The target is a Holliday junction resolvase.

Target sequence: MSGNKSRRKGHDYERAIRKEFRNYGWKFCETSRYASKMIDNAKIDLVGTDPFAIQCKSTTNNPSYHKILDQMKPNKPMYKLIYHKRQGGREYVIMEKNDWLEILEMLTENNIIKPY

Starting binder sequence: MTEAEKFEERLIYRLSEIYSDAQKTLMALAAEGVITEEEASELLSEVSDQLKEIEYAIMDKWEEKQ

Modelled complex:
């Protein structure tokens, strides 16, 4: 795939995720490329998504989730998420297990989700 | 760094200056009450998207000349 076609596919996915976060209430969510060189250099693709630090991947290969999560360097404590879109359109969110367990605890303690 | 990477970095820097000027303008209009902060953010996203299209077009032209 040529460099421009790959750049467009990656950018298109970032815009889609920005739109989703705005729709869920993160009204100031924006891509980092021009908005914050510091955040973009920290391998974080969106700004205004607290408490989540987001990297977007649109690839045909399975990325190394370990490597990607380790390379993300938010400047404050955040839940690091990989938003991964595969060729063919299936999408995944990948995070550290302990971060997910923390969120699960909040959901159950606040009766958002009730175990049976 | 490759010559392509050097050119891309300079281009992103210049486009980021345009983004910064648009942000200053839109935030001033929001402070004056002409638009809301949310409206300013939405308009700024349109600027960001167009700058990315411009970046891609320029990179295509630069690469064709190499």
């Amino acid at each position: 795939m040529s460099g421009n076609k790959s750049r467009r596919k990656g950018h298109d996915y970032e815009r889609a995720i920005r739109k989703e976060f705005r729709n869920y209430g993160w009204k100031f969510c924006e891509t980092s490329r021009y908005a914050s060189k510091m955040i973009d250099n920290a391998k974080i693709d969106l700004v205004g998504t607290d408490p989540f630090a987001i990297q977007c991947k649109s690839t045909t290969n399975n990325p190394s989730y370990h490597k990607i999560l380790d390379q993300m360097k938010p400047n404050k404590p955040m839940y690091k998420l990989i938003y991964h879109k595969r060729q063919g359109g299936r999408e995944y969110v990948i995070m550290e297990k302990n971060d997910w367990l923390e969120i699960l605890e909040m959901l159950t303690e606040n009766n958002i989700i009730k175990p049976y | 760094m490759t010559e392509a990477e050097k050119f891309e970095e300079r281009l992103i820097y210049r486009l980021s200056e345009i983004y910064s000027d648009a942000q200053k303008t839109l935030m001033a209009l929001a402070a004056e009450g002409v638009i809301t902060e949310e409206e300013a953010s939405e308009l700024l996203s349109e600027v960001s998207d167009q700058l990315k299209e411009i970046e891609y077009a320029i990179m295509d032209k630069w690469e064709e000349k190499q």

All structures and binding outcomes here are computed predictions, and none has been measured.

Should Tyr13Asp + Ser48Val + Glu63Arg be avoided in this binder? On its first helix, Tyr13 has no steady contact; on its second, Ser48 hydrogen-bonds to target Glu30 and Thr31, and Glu63 pairs with target Arg7. No, predicted binding improves, and this mutant becomes the parent, the design that later mutations build on. Asp13 and binder Glu9 form salt bridges with target Lys37, binder Asp49 gains one with target Arg15, and Val48 rests against Glu30. These gains may outweigh placing positive Arg63 beside Arg7, though no mutation is tested alone.

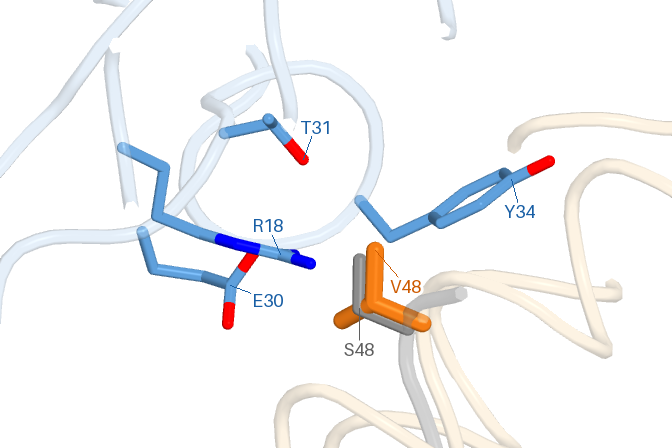
Ser48Val near target Glu30 and Thr31, with the old side chain gray, the new one orange and target residues blue. Each close-up shows one of several predicted models, with close polar atoms joined by dashes; the text follows the consensus of the predictions, so the two can differ.

Would Glu53Gln + Glu55Ile + Arg63Gln be preferred over the parent, where Glu53 pairs with target Arg8, Glu55 bonds to target Arg33 and Tyr34, and Arg63 lies near target Arg7? No, the parent is predicted to bind far better. The mutant cannot be placed reliably, perhaps because two salt bridges are removed.

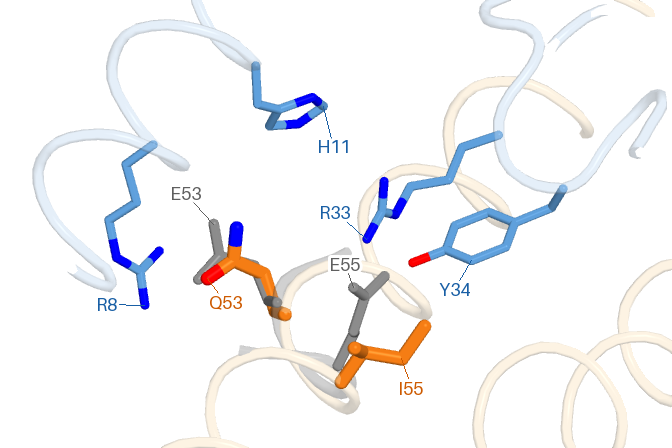
Glu55Ile and Glu53Gln overlaid on the parent's pose, near target Arg8, Arg33 and Tyr34.

Is Ser45Trp, which replaces a serine hydrogen-bonded to target Arg22 and Glu30, an upgrade? No, it is a large predicted downgrade, with no dependable binding pose. Tryptophan is probably too bulky for this polar spot.

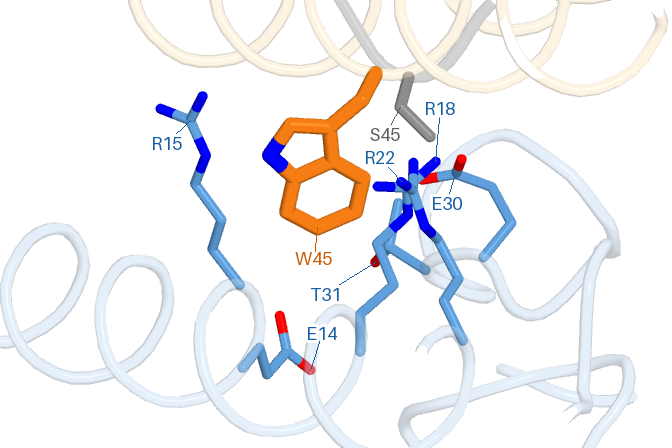
Ser45Trp near target Arg18, Arg22 and Glu30.

Should Glu37Ala + Glu38Asp + Glu55Asp be avoided? Binder Glu37 leans on target Phe28, Glu38 pairs with target Lys27, and Glu55 bonds to target Arg33 and Tyr34. Yes, predicted binding drops. Asp55 keeps both bonds, but Ala37 and Asp38 only graze their partners, suggesting that reach matters at this end of the second helix.

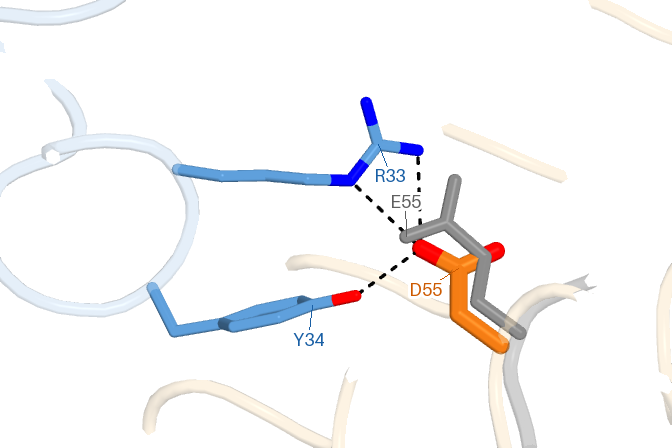
Glu55Asp beside target Arg33 and Tyr34.

Would Ser45His + Lys52Gln + Tyr56Glu be preferred? Ser45 bonds to target Arg22 and Glu30, Lys52 contacts target His11, Glu14, Thr31, Arg33 and Tyr34, and Tyr56 touches target Asn4, Arg7 and Arg8. No, the model favors the parent. His45 preserves the serine's bonds, but Gln52 touches only target His11 and Arg15, and Glu56 pairs with Arg8 while approaching negative target Asp12. Lost contacts with Arg33 and Tyr34, along with that repulsion, may be responsible.

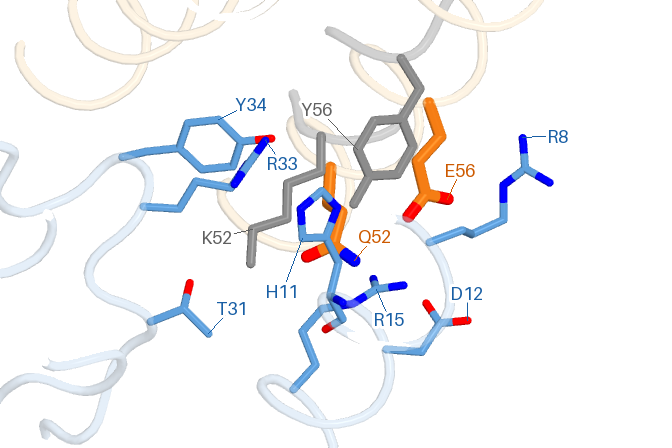
Lys52Gln and Tyr56Glu near target Arg8, His11, Asp12 and Arg15.

Is Glu8Gln + Ser45Lys + Tyr56Arg an upgrade, given that Glu8 pairs with target Arg33, Ser45 bonds to target Arg22 and Glu30, and Tyr56 lies against target Arg7 and Arg8? No, it is a steep predicted downgrade, and no trustworthy pose emerges. Removing an acid and adding two positive charges probably suits this arginine-rich surface poorly.

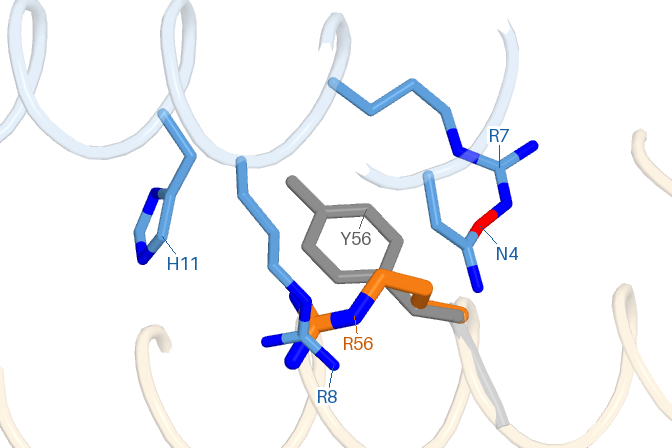
Tyr56Arg overlaid on the parent's pose, near target Arg7 and Arg8.

Should Ser20Ala, at a first-helix position without steady target contact, be avoided? Not necessarily; it is neutral in the prediction. Alanine finds no lasting partner either, and the parent keeps its serine.

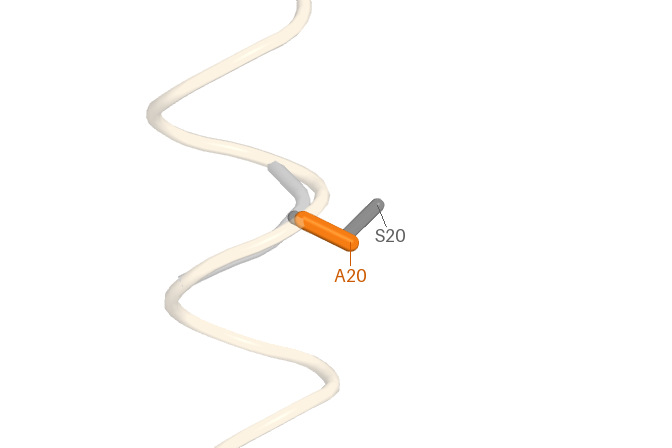
Ser20Ala, with no target residue close enough to draw.

Would Glu9Arg + Ile12Val + Ser41Asp be preferred? Glu9 pairs with target Lys37, Ile12 sits against target Arg33 and Tyr34, and Ser41 touches target Phe28 while hydrogen-bonding to target Arg22 and the Lys27 backbone. No, the parent's expected binding is much stronger. Val12 keeps its contacts, but Arg9 has no partner and Asp41 retains only Phe28. Binder Ser16, Glu37 and Glu38 also lose packing, so the damage seems spread across both helices.

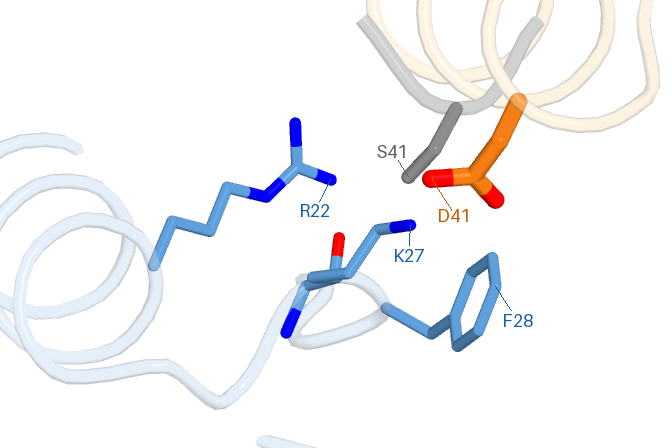
Ser41Asp near target Arg22, Lys27 and Phe28.

Is Asp13Glu + Glu38Gln + Val48Lys an upgrade on a parent whose Asp13 and Glu38 pair with target Lys37 and Lys27, and whose Val48 meets target Glu30? No, the model sees a major downgrade and cannot settle on a pose. Neutral Gln38 cannot form a salt bridge, and Lys48 may be unwelcome near the target's arginines.

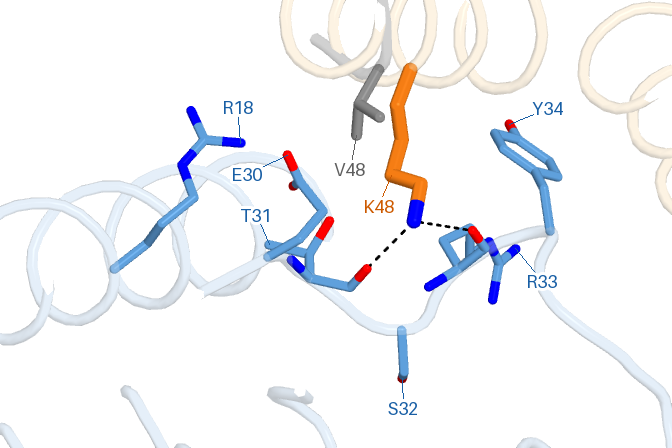
Val48Lys near target Arg18, Glu30 and Arg33.

Should Glu8Lys, which reverses a charge paired with target Arg33, be avoided? Yes, computed binding weakens. Lys8 puts positive charge beside Arg33, and binder Ile12 and Lys52 stop packing against that arginine. Repulsion probably unsettles its neighboring contacts too.

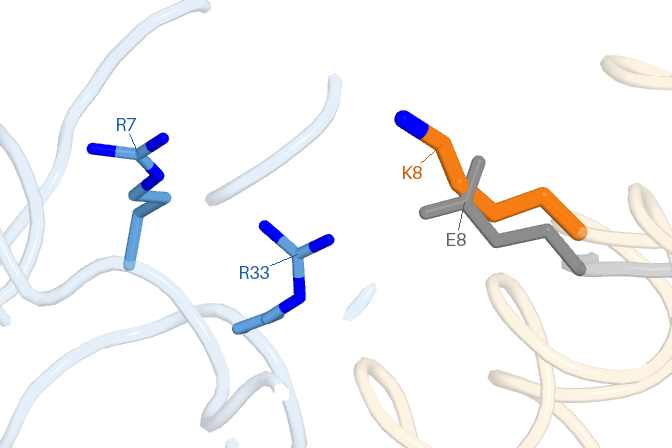
Glu8Lys near target Arg7 and Arg33.

Would Ser16Phe + Glu42Asp + Leu44Tyr be preferred, when Ser16 lies against target Tyr34, and Glu42 and Leu44 merely brush target Arg22 and Glu30, respectively? No, the parent is predicted to bind far better. The mutant's placement is uncertain, and either new ring could crowd the interface.

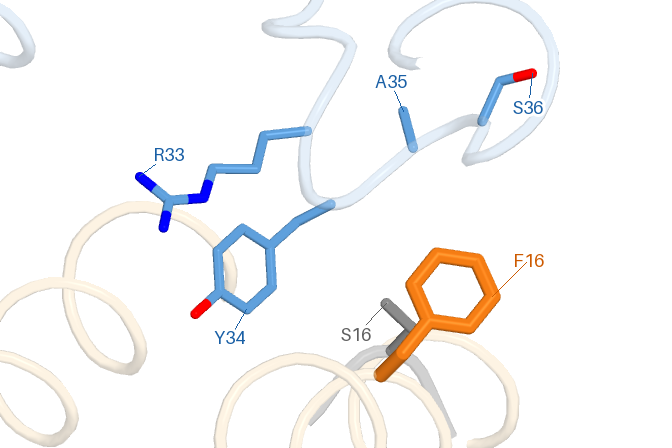
Ser16Phe near target Tyr34 and Ala35.

Is Ser16Phe + Glu37Leu + Asp60Leu an upgrade? Ser16 touches target Tyr34, binder Glu37 touches target Phe28, and Asp60 hydrogen-bonds to target Asn4. No, it is a severe predicted downgrade without a reliable pose. Phe16 is shared with the previous mutant, hinting at little room beside Tyr34, but two acids also disappear.

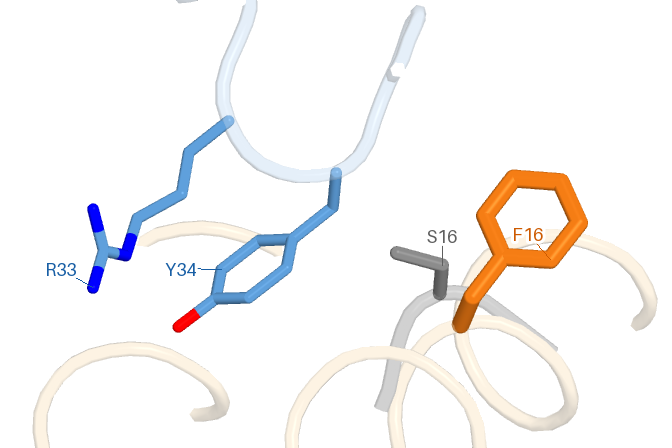
Ser16Phe overlaid on the parent's pose, near target Arg33 and Tyr34.

Should Ile12Leu + Glu42Asp + Asp60Tyr be avoided? Ile12 rests on target Arg33 and Tyr34, Glu42 grazes target Arg22, and Asp60 bonds to target Asn4. Yes, predicted binding falls sharply. Leu12 keeps its partners and Asp42 gains a salt bridge with Arg22, while Tyr60 hardly reaches Asn4. Binder Ser16 loses target Tyr34, and Lys52 loses its hydrogen bond to target His11. These changes do not readily explain so large a fall.

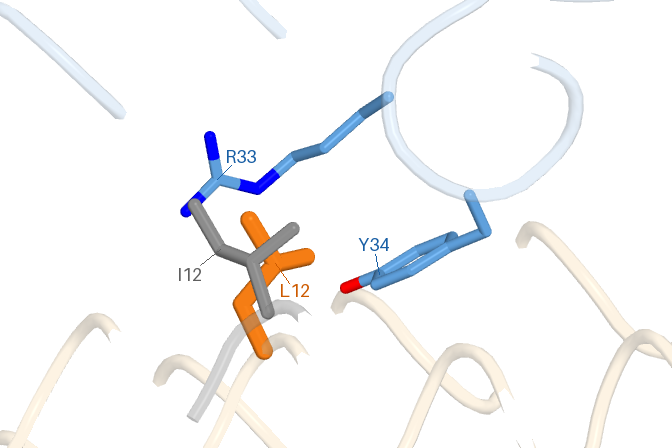
Ile12Leu beside target Arg33 and Tyr34.

Would Glu38Lys + Leu44Tyr + Tyr56Arg be preferred over the parent, where Glu38 pairs with target Lys27, Leu44 skims target Glu30, and Tyr56 lies along target Arg7 and Arg8? No, the model strongly favors the parent and finds no convincing pose for the mutant. Lys38 and Arg56 would both face positive residues, making repulsion a plausible cause.

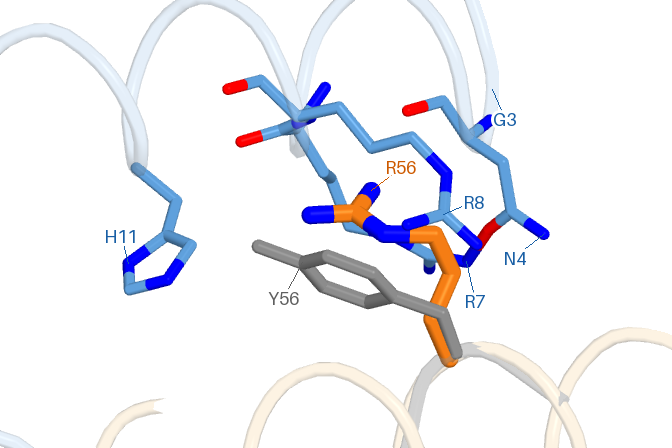
Tyr56Arg overlaid on the parent's pose, near target Asn4, Arg7 and Arg8.

Is Glu37Trp + Asp49Leu + Leu51Tyr an upgrade? Binder Glu37 touches target Phe28, Asp49 pairs with target Arg15 and Arg18, and Leu51 nestles against target Tyr34. No, it is a large computed downgrade, with the pose left in doubt. Leucine cannot replace the aspartate's salt bridges, and the added rings may not fit.

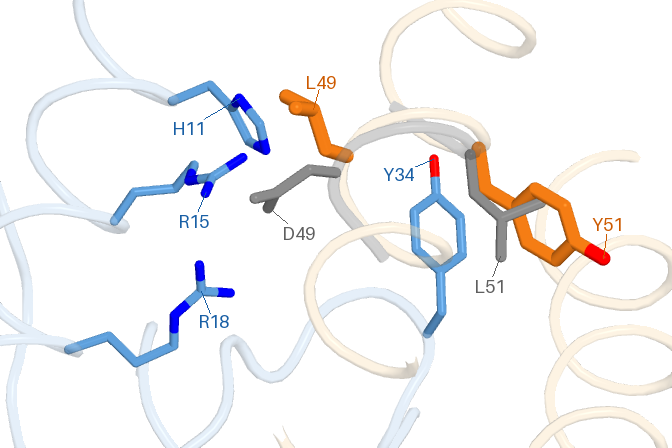
Asp49Leu and Leu51Tyr near target Arg15, Arg18 and Tyr34.

Should Tyr19Asp, replacing a first-helix ring that covers target Tyr34 and Ala35, be avoided? Yes, expected binding drops steeply. Asp19 still touches Tyr34 but loses Ala35, and a new hydrogen bond from binder Ser16 to the Tyr34 backbone does not compensate. This patch seems to need broad packing more than negative charge.

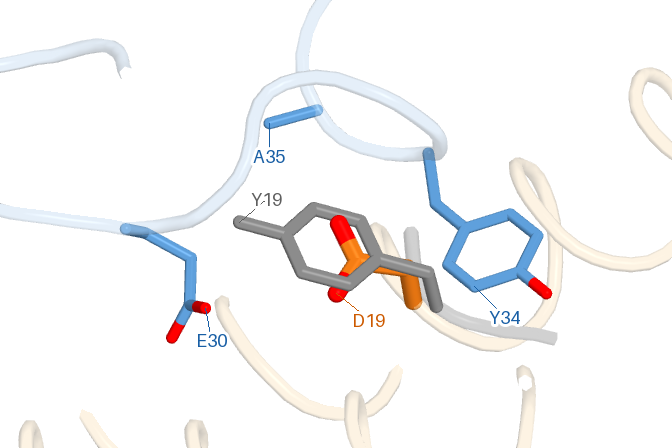
Tyr19Asp near target Tyr34 and Ala35.

Would Lys52Tyr be preferred, given that the lysine pairs with target Glu14 and contacts target His11, Thr31, Arg33 and Tyr34? Yes, it is predicted to bind far better and replaces the parent. Tyr52 gives up the Glu14 salt bridge and a hydrogen bond to His11, but packs against target His11, Arg15, Arg33 and Tyr34, keeping hydrogen bonds to Thr31 and Tyr34. Binder Tyr56 now bonds to His11, and Ser16 to the Tyr34 backbone. The ring probably fills this site better while removing a positive charge from between arginines.

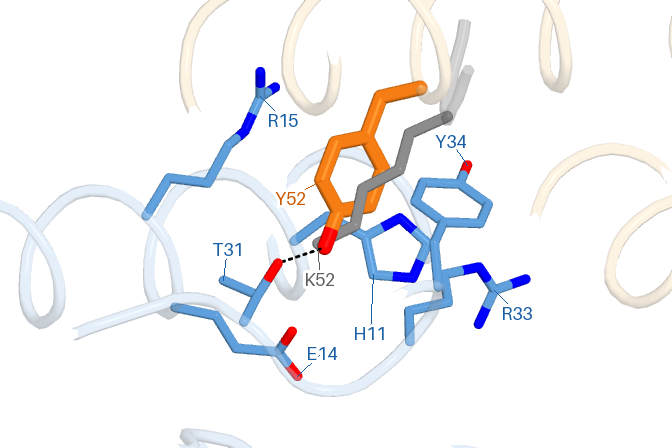
Lys52Tyr among target His11, Arg15, Thr31, Arg33 and Tyr34.

The best design overall carries Tyr13Asp + Ser48Val + Lys52Tyr + Glu63Arg. It has a confidently modelled interface and is predicted to bind far better than the starting binder.

Final binder sequence: MTEAEKFEERLIDRLSEIYSDAQKTLMALAAEGVITEEEASELLSEVVDQLYEIEYAIMDKWREKQ

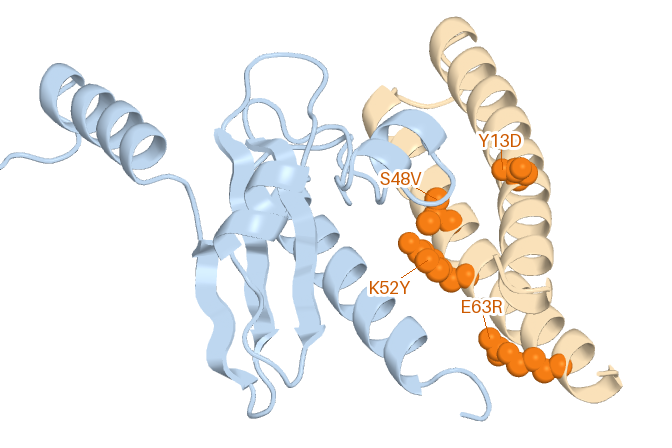
The final complex, with the target pale blue, the binder pale orange and side chains that differ from the start as orange spheres.

For this target, the predictions favor close packing around its Arg33, Tyr34 and Ala35. Binder Tyr52 and Tyr19 have the clearest support, each from a single mutation, and Ile12, Leu15 and Leu51 complete that surface.

They also favor acids facing the target's positive residues: binder Glu8 and Glu55 at Arg33, Asp13 at Lys37, Glu38 at Lys27, Asp49 at Arg15 and Arg18, and Glu53 at Arg8. Only Glu8 is tested alone. Small hydrogen-bonding serines appear to suit binder positions 16, 41 and 45, while position 20 tolerates alanine.

The predictions argue against tryptophan at binder position 45, aspartate at 19 and lysine at 8. More tentatively, they discourage a bulky ring at 16, shorter side chains at 37 and 38, and added positive charge facing the target's arginines and lysines, although Arg63 is carried along in an improved mutant.